A surface that mixes greasy and charged side chains poses a double problem for a binder. Tryptophan, methionine and leucine offer nonpolar area to bury, but the lysines and carboxylates beside them give up water only at a cost. The site considered here, on an RND transporter from unclassified Betaproteobacteria, is such a surface, and the binder is a nanobody of 118 residues. All structures below are predictions, and every change in binding is a computational model's judgment of a predicted interface, with nothing measured.

The target sequence, which may be a single domain of the protein, is: MTATIAAFAFLVLASGSIHGAEGEAHKGQGTVNRVDANAGKVNLTHGPISSLKWPGMTMDFAVKDKQGLAKLKAGQKVEFKVAEQGKGQYVITEIAPVK

The starting nanobody is: QVQLVESGGGLVQAGGSLRLSCAASRSDLFVLGWGWYRQAPGKQRELVADISSSGRTDYADSVKGRFTIARDNAKNTAYLQMNSLKPEDTAVYYCNAIPPYRPTEYLWGQGTQVTVSS

Backbone model:
């Protein structure tokens, strides 16, 4: 559970602690600019994410499961989900290549 | 390279109002979150209010109901509306901004003085 602070956090593993940690996951798409797999970070240029009121932009993201970064490289197009963890803090909870 | 430019401070009588503004110098930089902090002489800097990209706000207990934070993304500007001012609100007010690059490295303004006279 703790391995999944964002959207992963609320499965029925604890009695009733379903909280916004919860985090609503917001879908996005973009292109990888660089990956720091050891730090669990990725820099993306992504399109708008209207559920967060974000324009298209280039942004650094922490990634919850850094193993998911192993198959990504600069130039790769991706789909991802991001959760807000706090004021101005966002974490990618899912990320995968697209064609 | 991004600068925050604060304005709107000054001297005001107790019970009065001021509106602080903080503008980012780049219009193409989306700010993930804004905050206002204050520091009175001899005291530590304290959070006054903050606002997220989605518009969620939080306030220090000492200002709830009197102060309102807002953001205008089109102008890349944050505001602090301060009503019912008290002498204990006297401080230097600082804005900060959370950039999309290195979001743990906050950008800070130079500060603007607010003085509330009794």
């Amino acid at each position: 559970m703790t391995a999944t602070i964002a959207a992963f956090a609320f499965l029925v593993l604890a009695s009733g602690s379903i909280h916004g940690a919860e985090g609503e996951a917001h879908k996005g798409q973009g292109t990888v600019n660089r990956v720091d797999a050891n730090a669990g970070k990725v820099n993306l240029t992504h399109g708008p994410i209207s559920s967060l009121k974000w324009p298209g932009m280039t942004m650094d993201f922490a990634v919850k499961d850094k193993q998911g970064l192993a198959k990504l490289k600069a130039g790769q197009k991706v789909e991802f989900k991001v959760a807000e963890q706090g004021k101005g803090q966002y974490v990618i909870t899912e990320i995968a290549p697209v064609k | 390279q991004v600068q925050l430019v604060e304005s709107g401070g000054g001297l005001v009588q107790a019970g009065g109002s001021l509106r602080l503004s903080c503008a980012a110098s780049r219009s193409d930089l989306f700010v993930l979150g804004w905050g206002w902090y204050r520091q009175a002489p001899g005291k530590q800097r304290e959070l006054v209010a903050d606002i997220s990209s989605s518009g969620r706000t939080d306030y220090a207990d000492s200002v709830k109901g009197r102060f309102t934070i807002a953001r205008d993304n089109a102008k890349n500007t944050a505001y602090l509306q301060m009503n019912s001012l008290k002498p204990e609100d006297t401080a230097v007010y600082y804005c900060n901004a959370i950039p999309p690059y290195r979001p743990t490295e906050y950008l800070w303004g130079q500060g603007t003085q607010v003085t509330v006279s009794s």

Residues are numbered sequentially along each chain, with no antibody numbering scheme. In the starting complex, the nanobody's CDR1 lays Phe30 and Leu32 against a largely nonpolar patch formed by the target's Trp54, Pro55, Met57, Met59 and Tyr90. CDR2 meets a more polar region that includes the target's Glu84 and Lys87, while CDR3 reaches Gly88, Asp60 and the methionines. Each step makes one mutation in the baseline, the best design so far.

The first step changes aspartate 58 to phenylalanine in CDR2, and the calculation is indifferent to it. Asp58 only grazes the target's Lys87, and the phenyl ring finds no lasting partner as the nanobody shifts its pose. Little appears to be lost or gained, since a hydrophobic side chain needs a surface to lie against. The starting design remains the baseline.

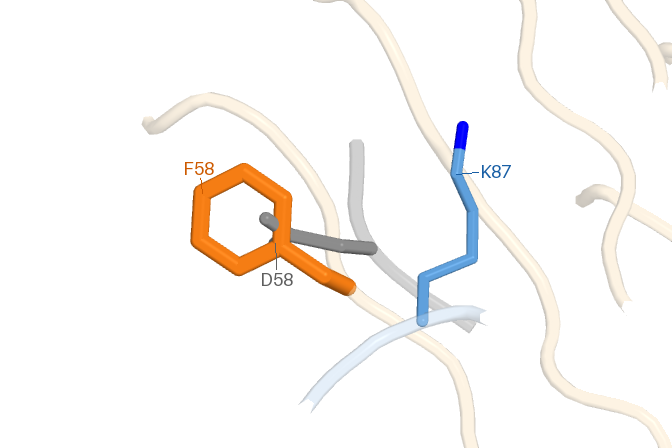
Aspartate 58 to phenylalanine near the target's Lys87, with the old side chain in gray, the new one in orange and target residues in blue. Each close-up shows one of several predicted models, with close polar atoms joined by dashes; the text counts only contacts that most of the models share.

Glycine 33 to leucine, in CDR1, is strongly favored by the calculation. Glycine has no side chain and makes no consistent contact, whereas leucine rests against the target's Lys87 and Gly88. Elsewhere, the nanobody's Asp58 gains a salt bridge to Lys87, and its Ser53 loses a hydrogen bond to the target's Tyr90. A lysine has a hydrocarbon stem beneath its charged tip, so leucine plausibly fills a gap along that stem and helps settle the tip near the aspartate. Leu33 joins the baseline.

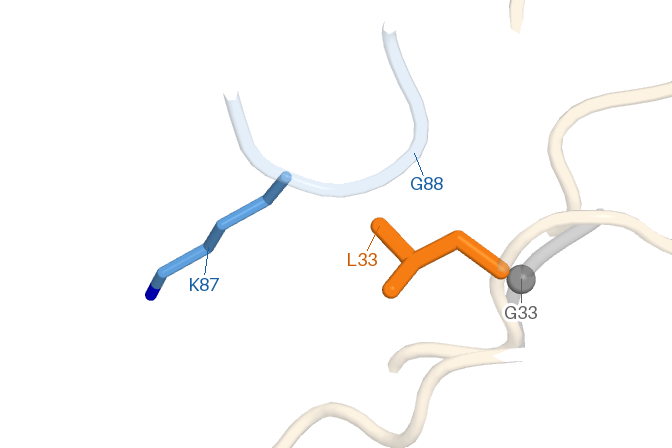
Glycine 33 to leucine beside the target's Lys87 and Gly88.

The calculation disfavors the next mutation, serine 53 to threonine in CDR2. The serine makes hydrogen bonds to the target's Trp54 and to the backbone of Leu52. Threonine preserves these and adds some packing against Trp54, so the contacts do not explain the loss. Serine stays.

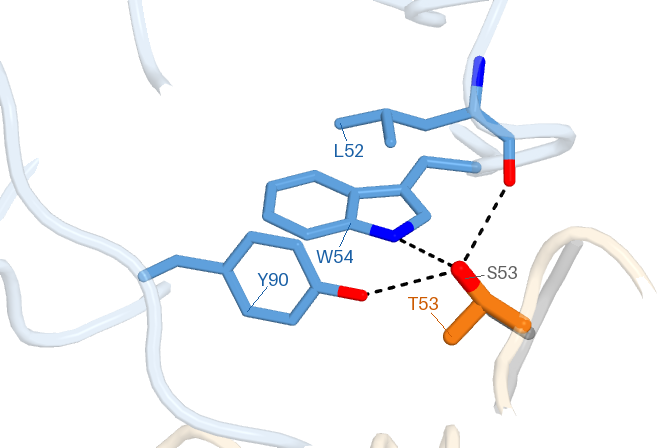
Serine 53 to threonine among the target's Leu52, Trp54 and Tyr90.

Phenylalanine 30 to glutamine, in CDR1, is strongly disfavored. The phenyl ring lies against the target's Trp54, Pro55 and Met57, and with glutamine in its place the model cannot position the nanobody with confidence. A flexible amide that prefers water is probably a poor substitute for a flat hydrocarbon face on this patch.

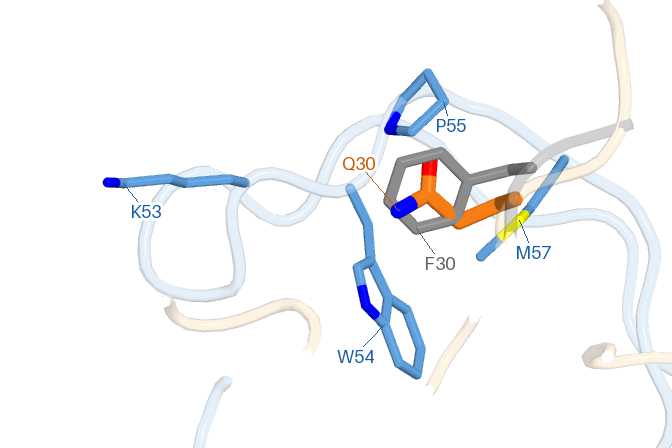
Phenylalanine 30 to glutamine, with the target's Lys53, Trp54, Pro55 and Met57.

Changing phenylalanine 30 to leucine is also heavily disfavored by the calculation. Again no reliable pose emerges to replace the ring's contacts with the target's Trp54, Pro55 and Met57. Because leucine is nonpolar, hydrophobicity alone seems insufficient. The size and flatness of the ring probably matter too, as aromatic faces pack well against both tryptophan and proline.

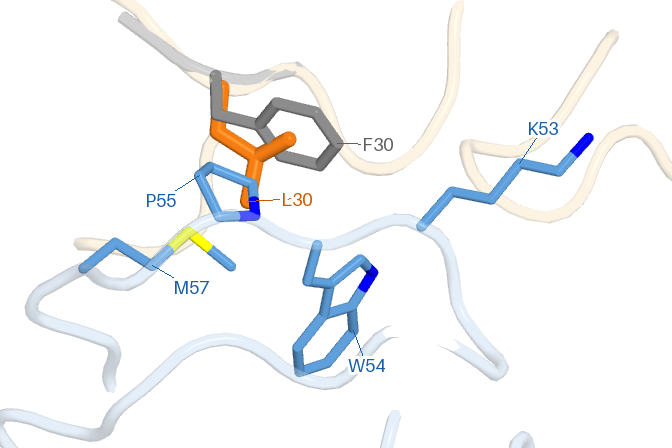
Phenylalanine 30 to leucine, overlaid on the baseline pose near the target's Trp54, Pro55 and Met57.

Back in CDR2, serine 53 to glycine is disfavored. Removing the hydroxyl removes the hydrogen bonds to the target's Leu52 backbone and Trp54, leaving only a glancing approach to Leu52 and Lys53. In CDR3, the nanobody's Pro103 also loses a backbone hydrogen bond to the target's Gln89. The small serine side chain thus appears to help hold the wider interface in register, and it is retained.

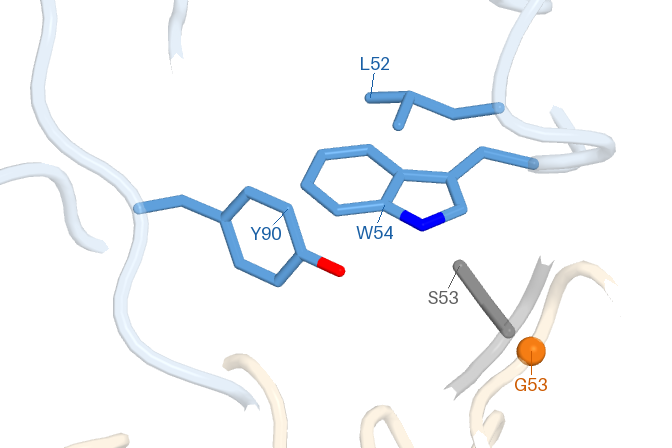
Serine 53 to glycine, with the target's Leu52, Trp54 and Tyr90.

Leucine 33 to proline is disfavored by a wide margin. The leucine covers the target's Lys87 and Gly88, while the proline variant has no dependable placement on the target. Proline is shorter, lacks a backbone NH and restricts the chain's geometry. Since even glycine supports a pose here, distortion of CDR1 is a likely contributor beyond the lost packing.

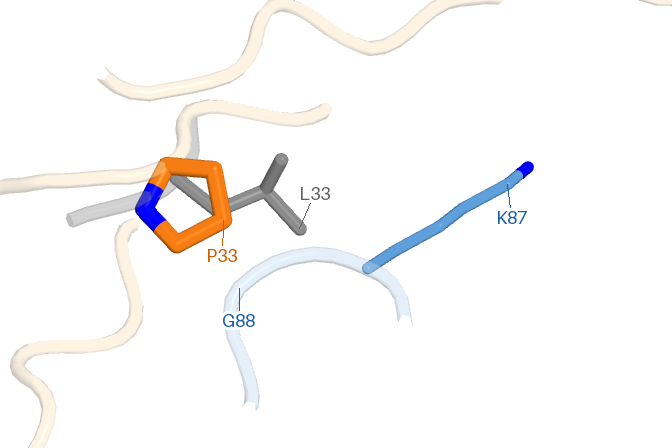
Leucine 33 to proline, overlaid on the baseline pose beside the target's Lys87 and Gly88.

With phenylalanine 30 to asparagine, the calculation strongly disfavors the variant. The ring's packing on the target's Trp54, Pro55 and Met57 again gives way to an uncertain pose. Asparagine is both small and polar, so it presumably can neither cover this patch nor repay the cost of shedding its water. The baseline is unchanged.

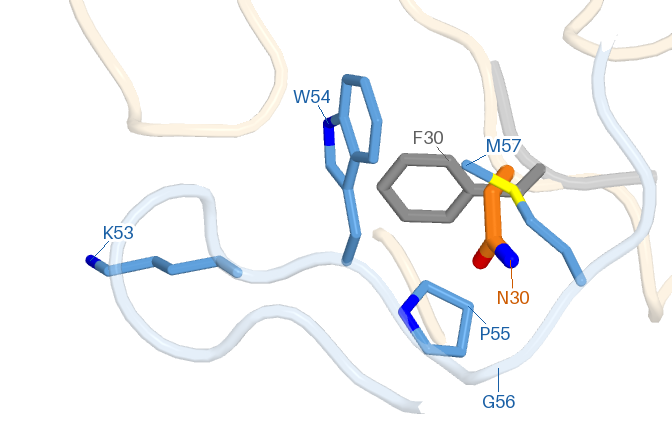
Phenylalanine 30 to asparagine, overlaid on the baseline pose near the target's Trp54, Pro55 and Met57.

Proline 100 to alanine, in CDR3, is favored by the calculation. The proline touches the target's Met57 and Met59, and its backbone makes a hydrogen bond with that of Asp60. Alanine keeps only the Met57 contact, but the nanobody's Pro103 now settles against Met59. One reading is that removing a rigid ring lets the loop find a better overall fit, even though the mutated residue itself touches less. Ala100 is carried forward alongside Leu33.

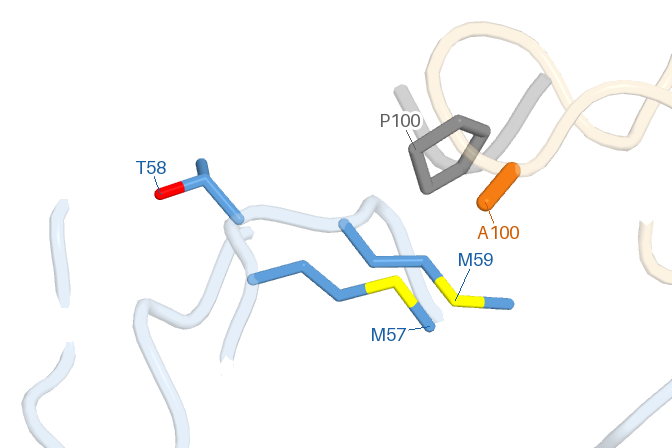
Proline 100 to alanine beside the target's Met57, Thr58 and Met59.

Serine 53 to threonine, tried now in the Ala100 background, is neither favored nor disfavored. As before, threonine keeps the hydrogen bonds to the target's Leu52 backbone and Trp54 and adds packing on the tryptophan. The same local contacts accompanied a loss earlier, so the cost of the extra methyl group may depend on the rest of the design. It brings no advantage in either setting, and serine remains.

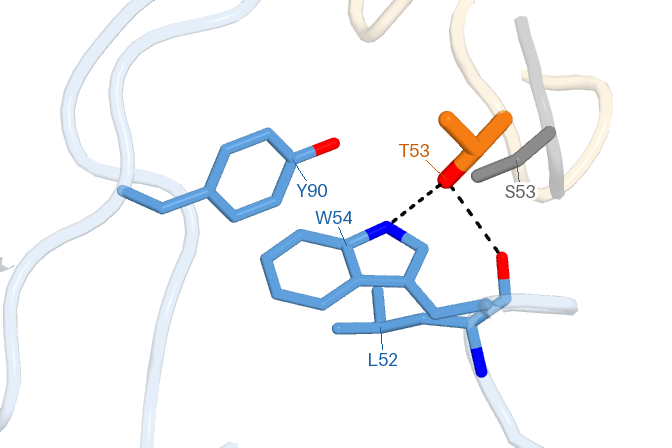
Serine 53 to threonine in the Ala100 design, with the target's Leu52, Trp54 and Tyr90.

The calculation strongly disfavors aspartate 50 to glutamine in CDR2. In the current baseline, Asp50 both lies against the target's Lys87 and forms a salt bridge with it. Glutamine maintains the touch but has no charge to offer. The likely lesson is that a lysine enclosed by the binder needs a counter-charge, for which a neutral amide cannot stand in.

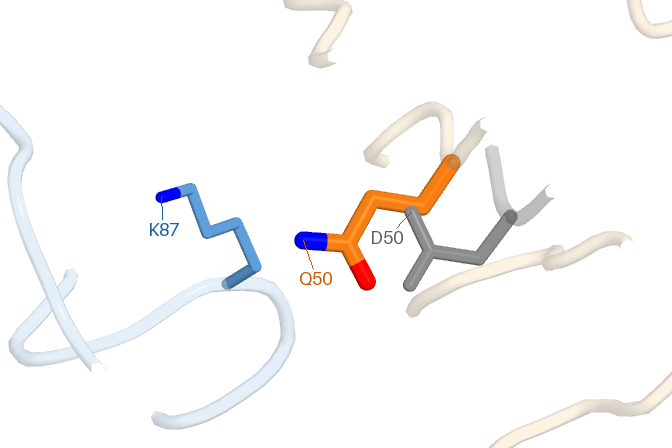
Aspartate 50 to glutamine next to the target's Lys87.

Arginine 56 to threonine, also in CDR2, leaves the calculated result essentially unchanged. The arginine forms a salt bridge with the target's Glu84, while threonine has no persistent contact. Salt bridges evidently differ in worth. This one may barely repay the cost of desolvating and ordering a long side chain. With no gain from the mutation, Arg56 is kept.

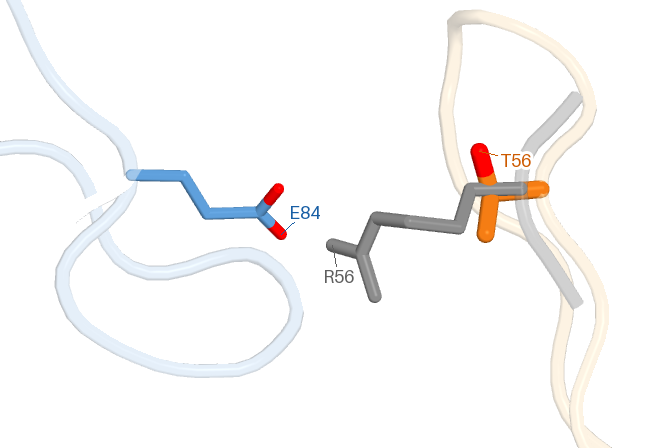
Arginine 56 to threonine near the target's Glu84.

Phenylalanine 30 to tyrosine is strongly disfavored by the calculation. The ring still meets the target's Trp54, Pro55 and Met57, and tyrosine adds a hydrogen bond to the backbone of Lys53. However, the nanobody's Leu32 and Pro103 both lose their hold on the target's Met59. Accommodating the hydroxyl may nudge the binder out of its best seating, so that a local gain costs nonpolar packing farther away.

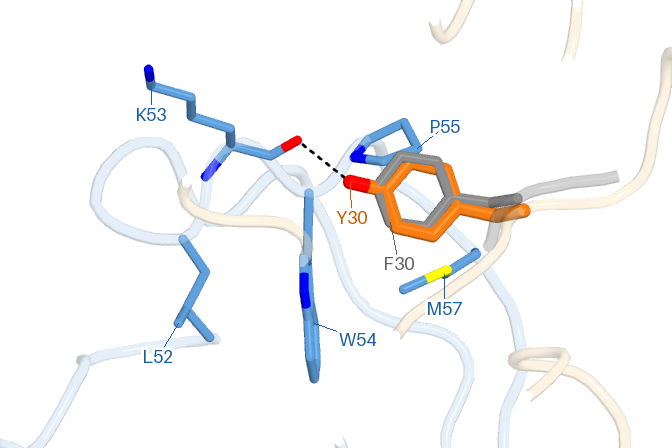
Phenylalanine 30 to tyrosine, with the target's Leu52, Lys53, Trp54, Pro55 and Met57.

The step from aspartate 50 to alanine is disfavored. Alanine loses both the salt bridge and the packing with the target's Lys87, which supports the inference that the negative charge matters. Yet the penalty is milder than with glutamine, which keeps the packing. The contacts do not account for that order, although a longer neutral side chain might crowd the lysine where alanine leaves room for water.

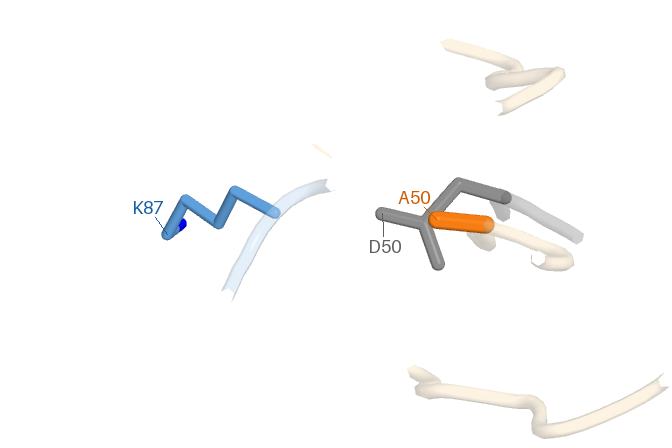
Aspartate 50 to alanine next to the target's Lys87.

Serine 53 to tryptophan proves strongly disfavored. The serine's hydrogen bonds to the target's Leu52 and Trp54 give way to packing on Lys53 and Trp54 and a hydrogen bond to the Lys53 backbone. The pose shifts, and the nanobody's Tyr106 gains a hydrogen bond to the target's Gln89, while Leu32 and Pro103 come away from Met59. The bulky indole probably levers the binder aside, and its new contacts do not compensate.

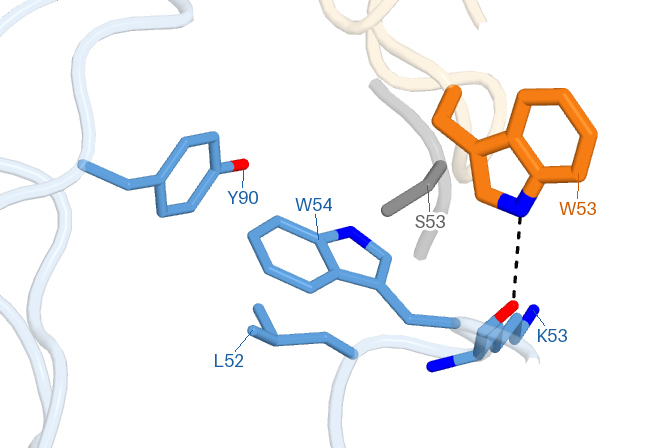
Serine 53 to tryptophan among the target's Leu52, Lys53, Trp54 and Tyr90.

For phenylalanine 30 to serine, the calculation returns a strongly disfavored result. Serine is far too short to reproduce the ring's contacts with the target's Trp54, Pro55 and Met57, and the model finds no convincing pose. Together with the earlier substitutions, this suggests that Phe30 is an anchor with little tolerance for changes in shape or polarity.

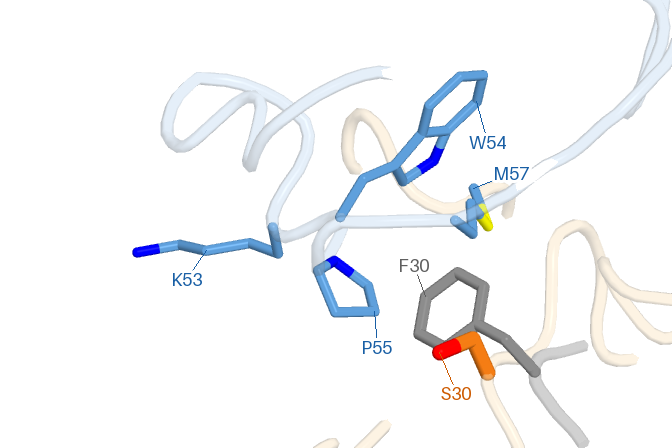
Phenylalanine 30 to serine, with the target's Lys53, Trp54, Pro55 and Met57.

Serine 54 to isoleucine, in CDR2, is favored by the calculation. Both side chains touch the target's Leu52, in a helical segment, so the partner is the same and only the character of the contact changes. A branched hydrocarbon probably covers the leucine better than a small hydroxyl-bearing residue does. Ile54 enters the baseline with Leu33 and Ala100.

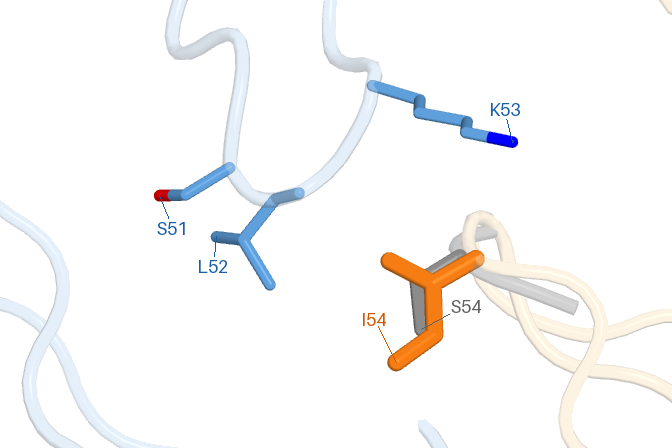
Serine 54 to isoleucine beside the target's Ser51, Leu52 and Lys53.

In CDR1, leucine 32 to valine is disfavored. Leucine reaches the target's Trp54, Met59 and Tyr90. The shorter valine keeps Trp54 and Tyr90 and picks up Gly88, but no longer meets Met59. The nanobody's Pro103 also leaves that methionine, while Ala100 moves into contact with it. Leucine's extra reach seems to fill this space better than the rearrangement can, and it is retained.

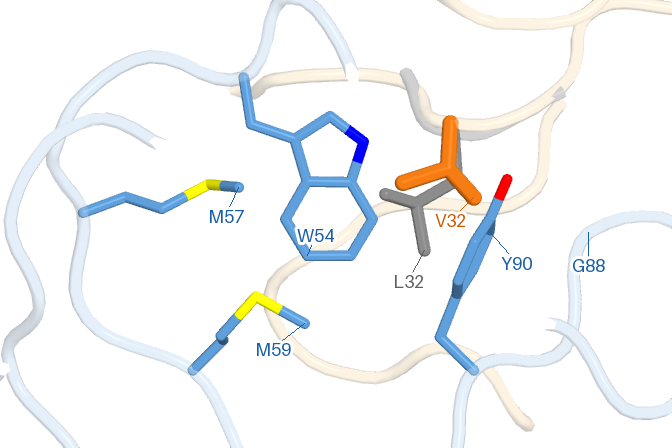
Leucine 32 to valine among the target's Trp54, Met57, Met59, Gly88 and Tyr90.

The best design overall therefore combines glycine 33 to leucine, serine 54 to isoleucine and proline 100 to alanine. The calculation strongly favors it over the starting nanobody and predicts its interface with confidence.

Its sequence is: QVQLVESGGGLVQAGGSLRLSCAASRSDLFVLLWGWYRQAPGKQRELVADISSIGRTDYADSVKGRFTIARDNAKNTAYLQMNSLKPEDTAVYYCNAIPAYRPTEYLWGQGTQVTVSS

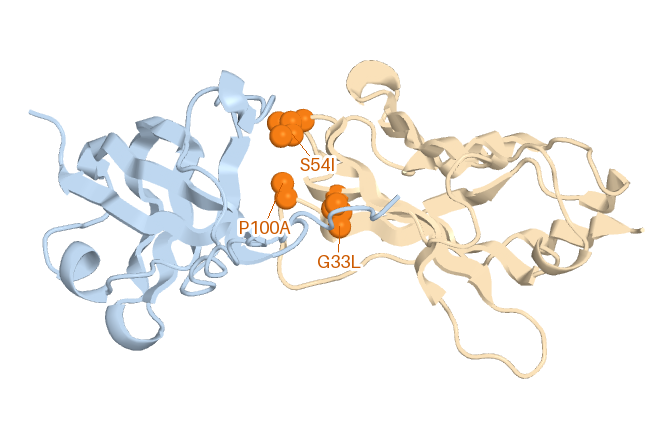
The whole final complex, with the target in pale blue, the nanobody in pale orange and the side chains that differ from the start as orange spheres.

The predictions favor a binder that fits this target's nonpolar patch closely. At nanobody position 30 they call for phenylalanine against the target's Trp54, Pro55 and Met57, and at position 32 for leucine reaching Trp54, Met59 and Tyr90. Alanine is preferred to proline at position 100, with Pro103 lying against the target's Met59. In CDR2, position 54 benefits from a nonpolar side chain over the target's Leu52, while position 53 suits a small hydroxyl, preferably serine, bonded to the Leu52 backbone and Trp54.

The other focus is the target's Lys87, where the predictions favor leucine at nanobody position 33 for packing and aspartate at position 50 for charge. Asp58 also pairs with this lysine, though it was varied only before that salt bridge formed, and the bridge from Arg56 to the target's Glu84 appears dispensable. The changes to avoid are replacing Phe30, even with tyrosine, shortening Leu32, putting proline at 33, neutralizing Asp50, and either removing the side chain at 53 or making it bulky. In these models, a new hydrogen bond does not pay when it comes at the expense of packing on the target's Met59.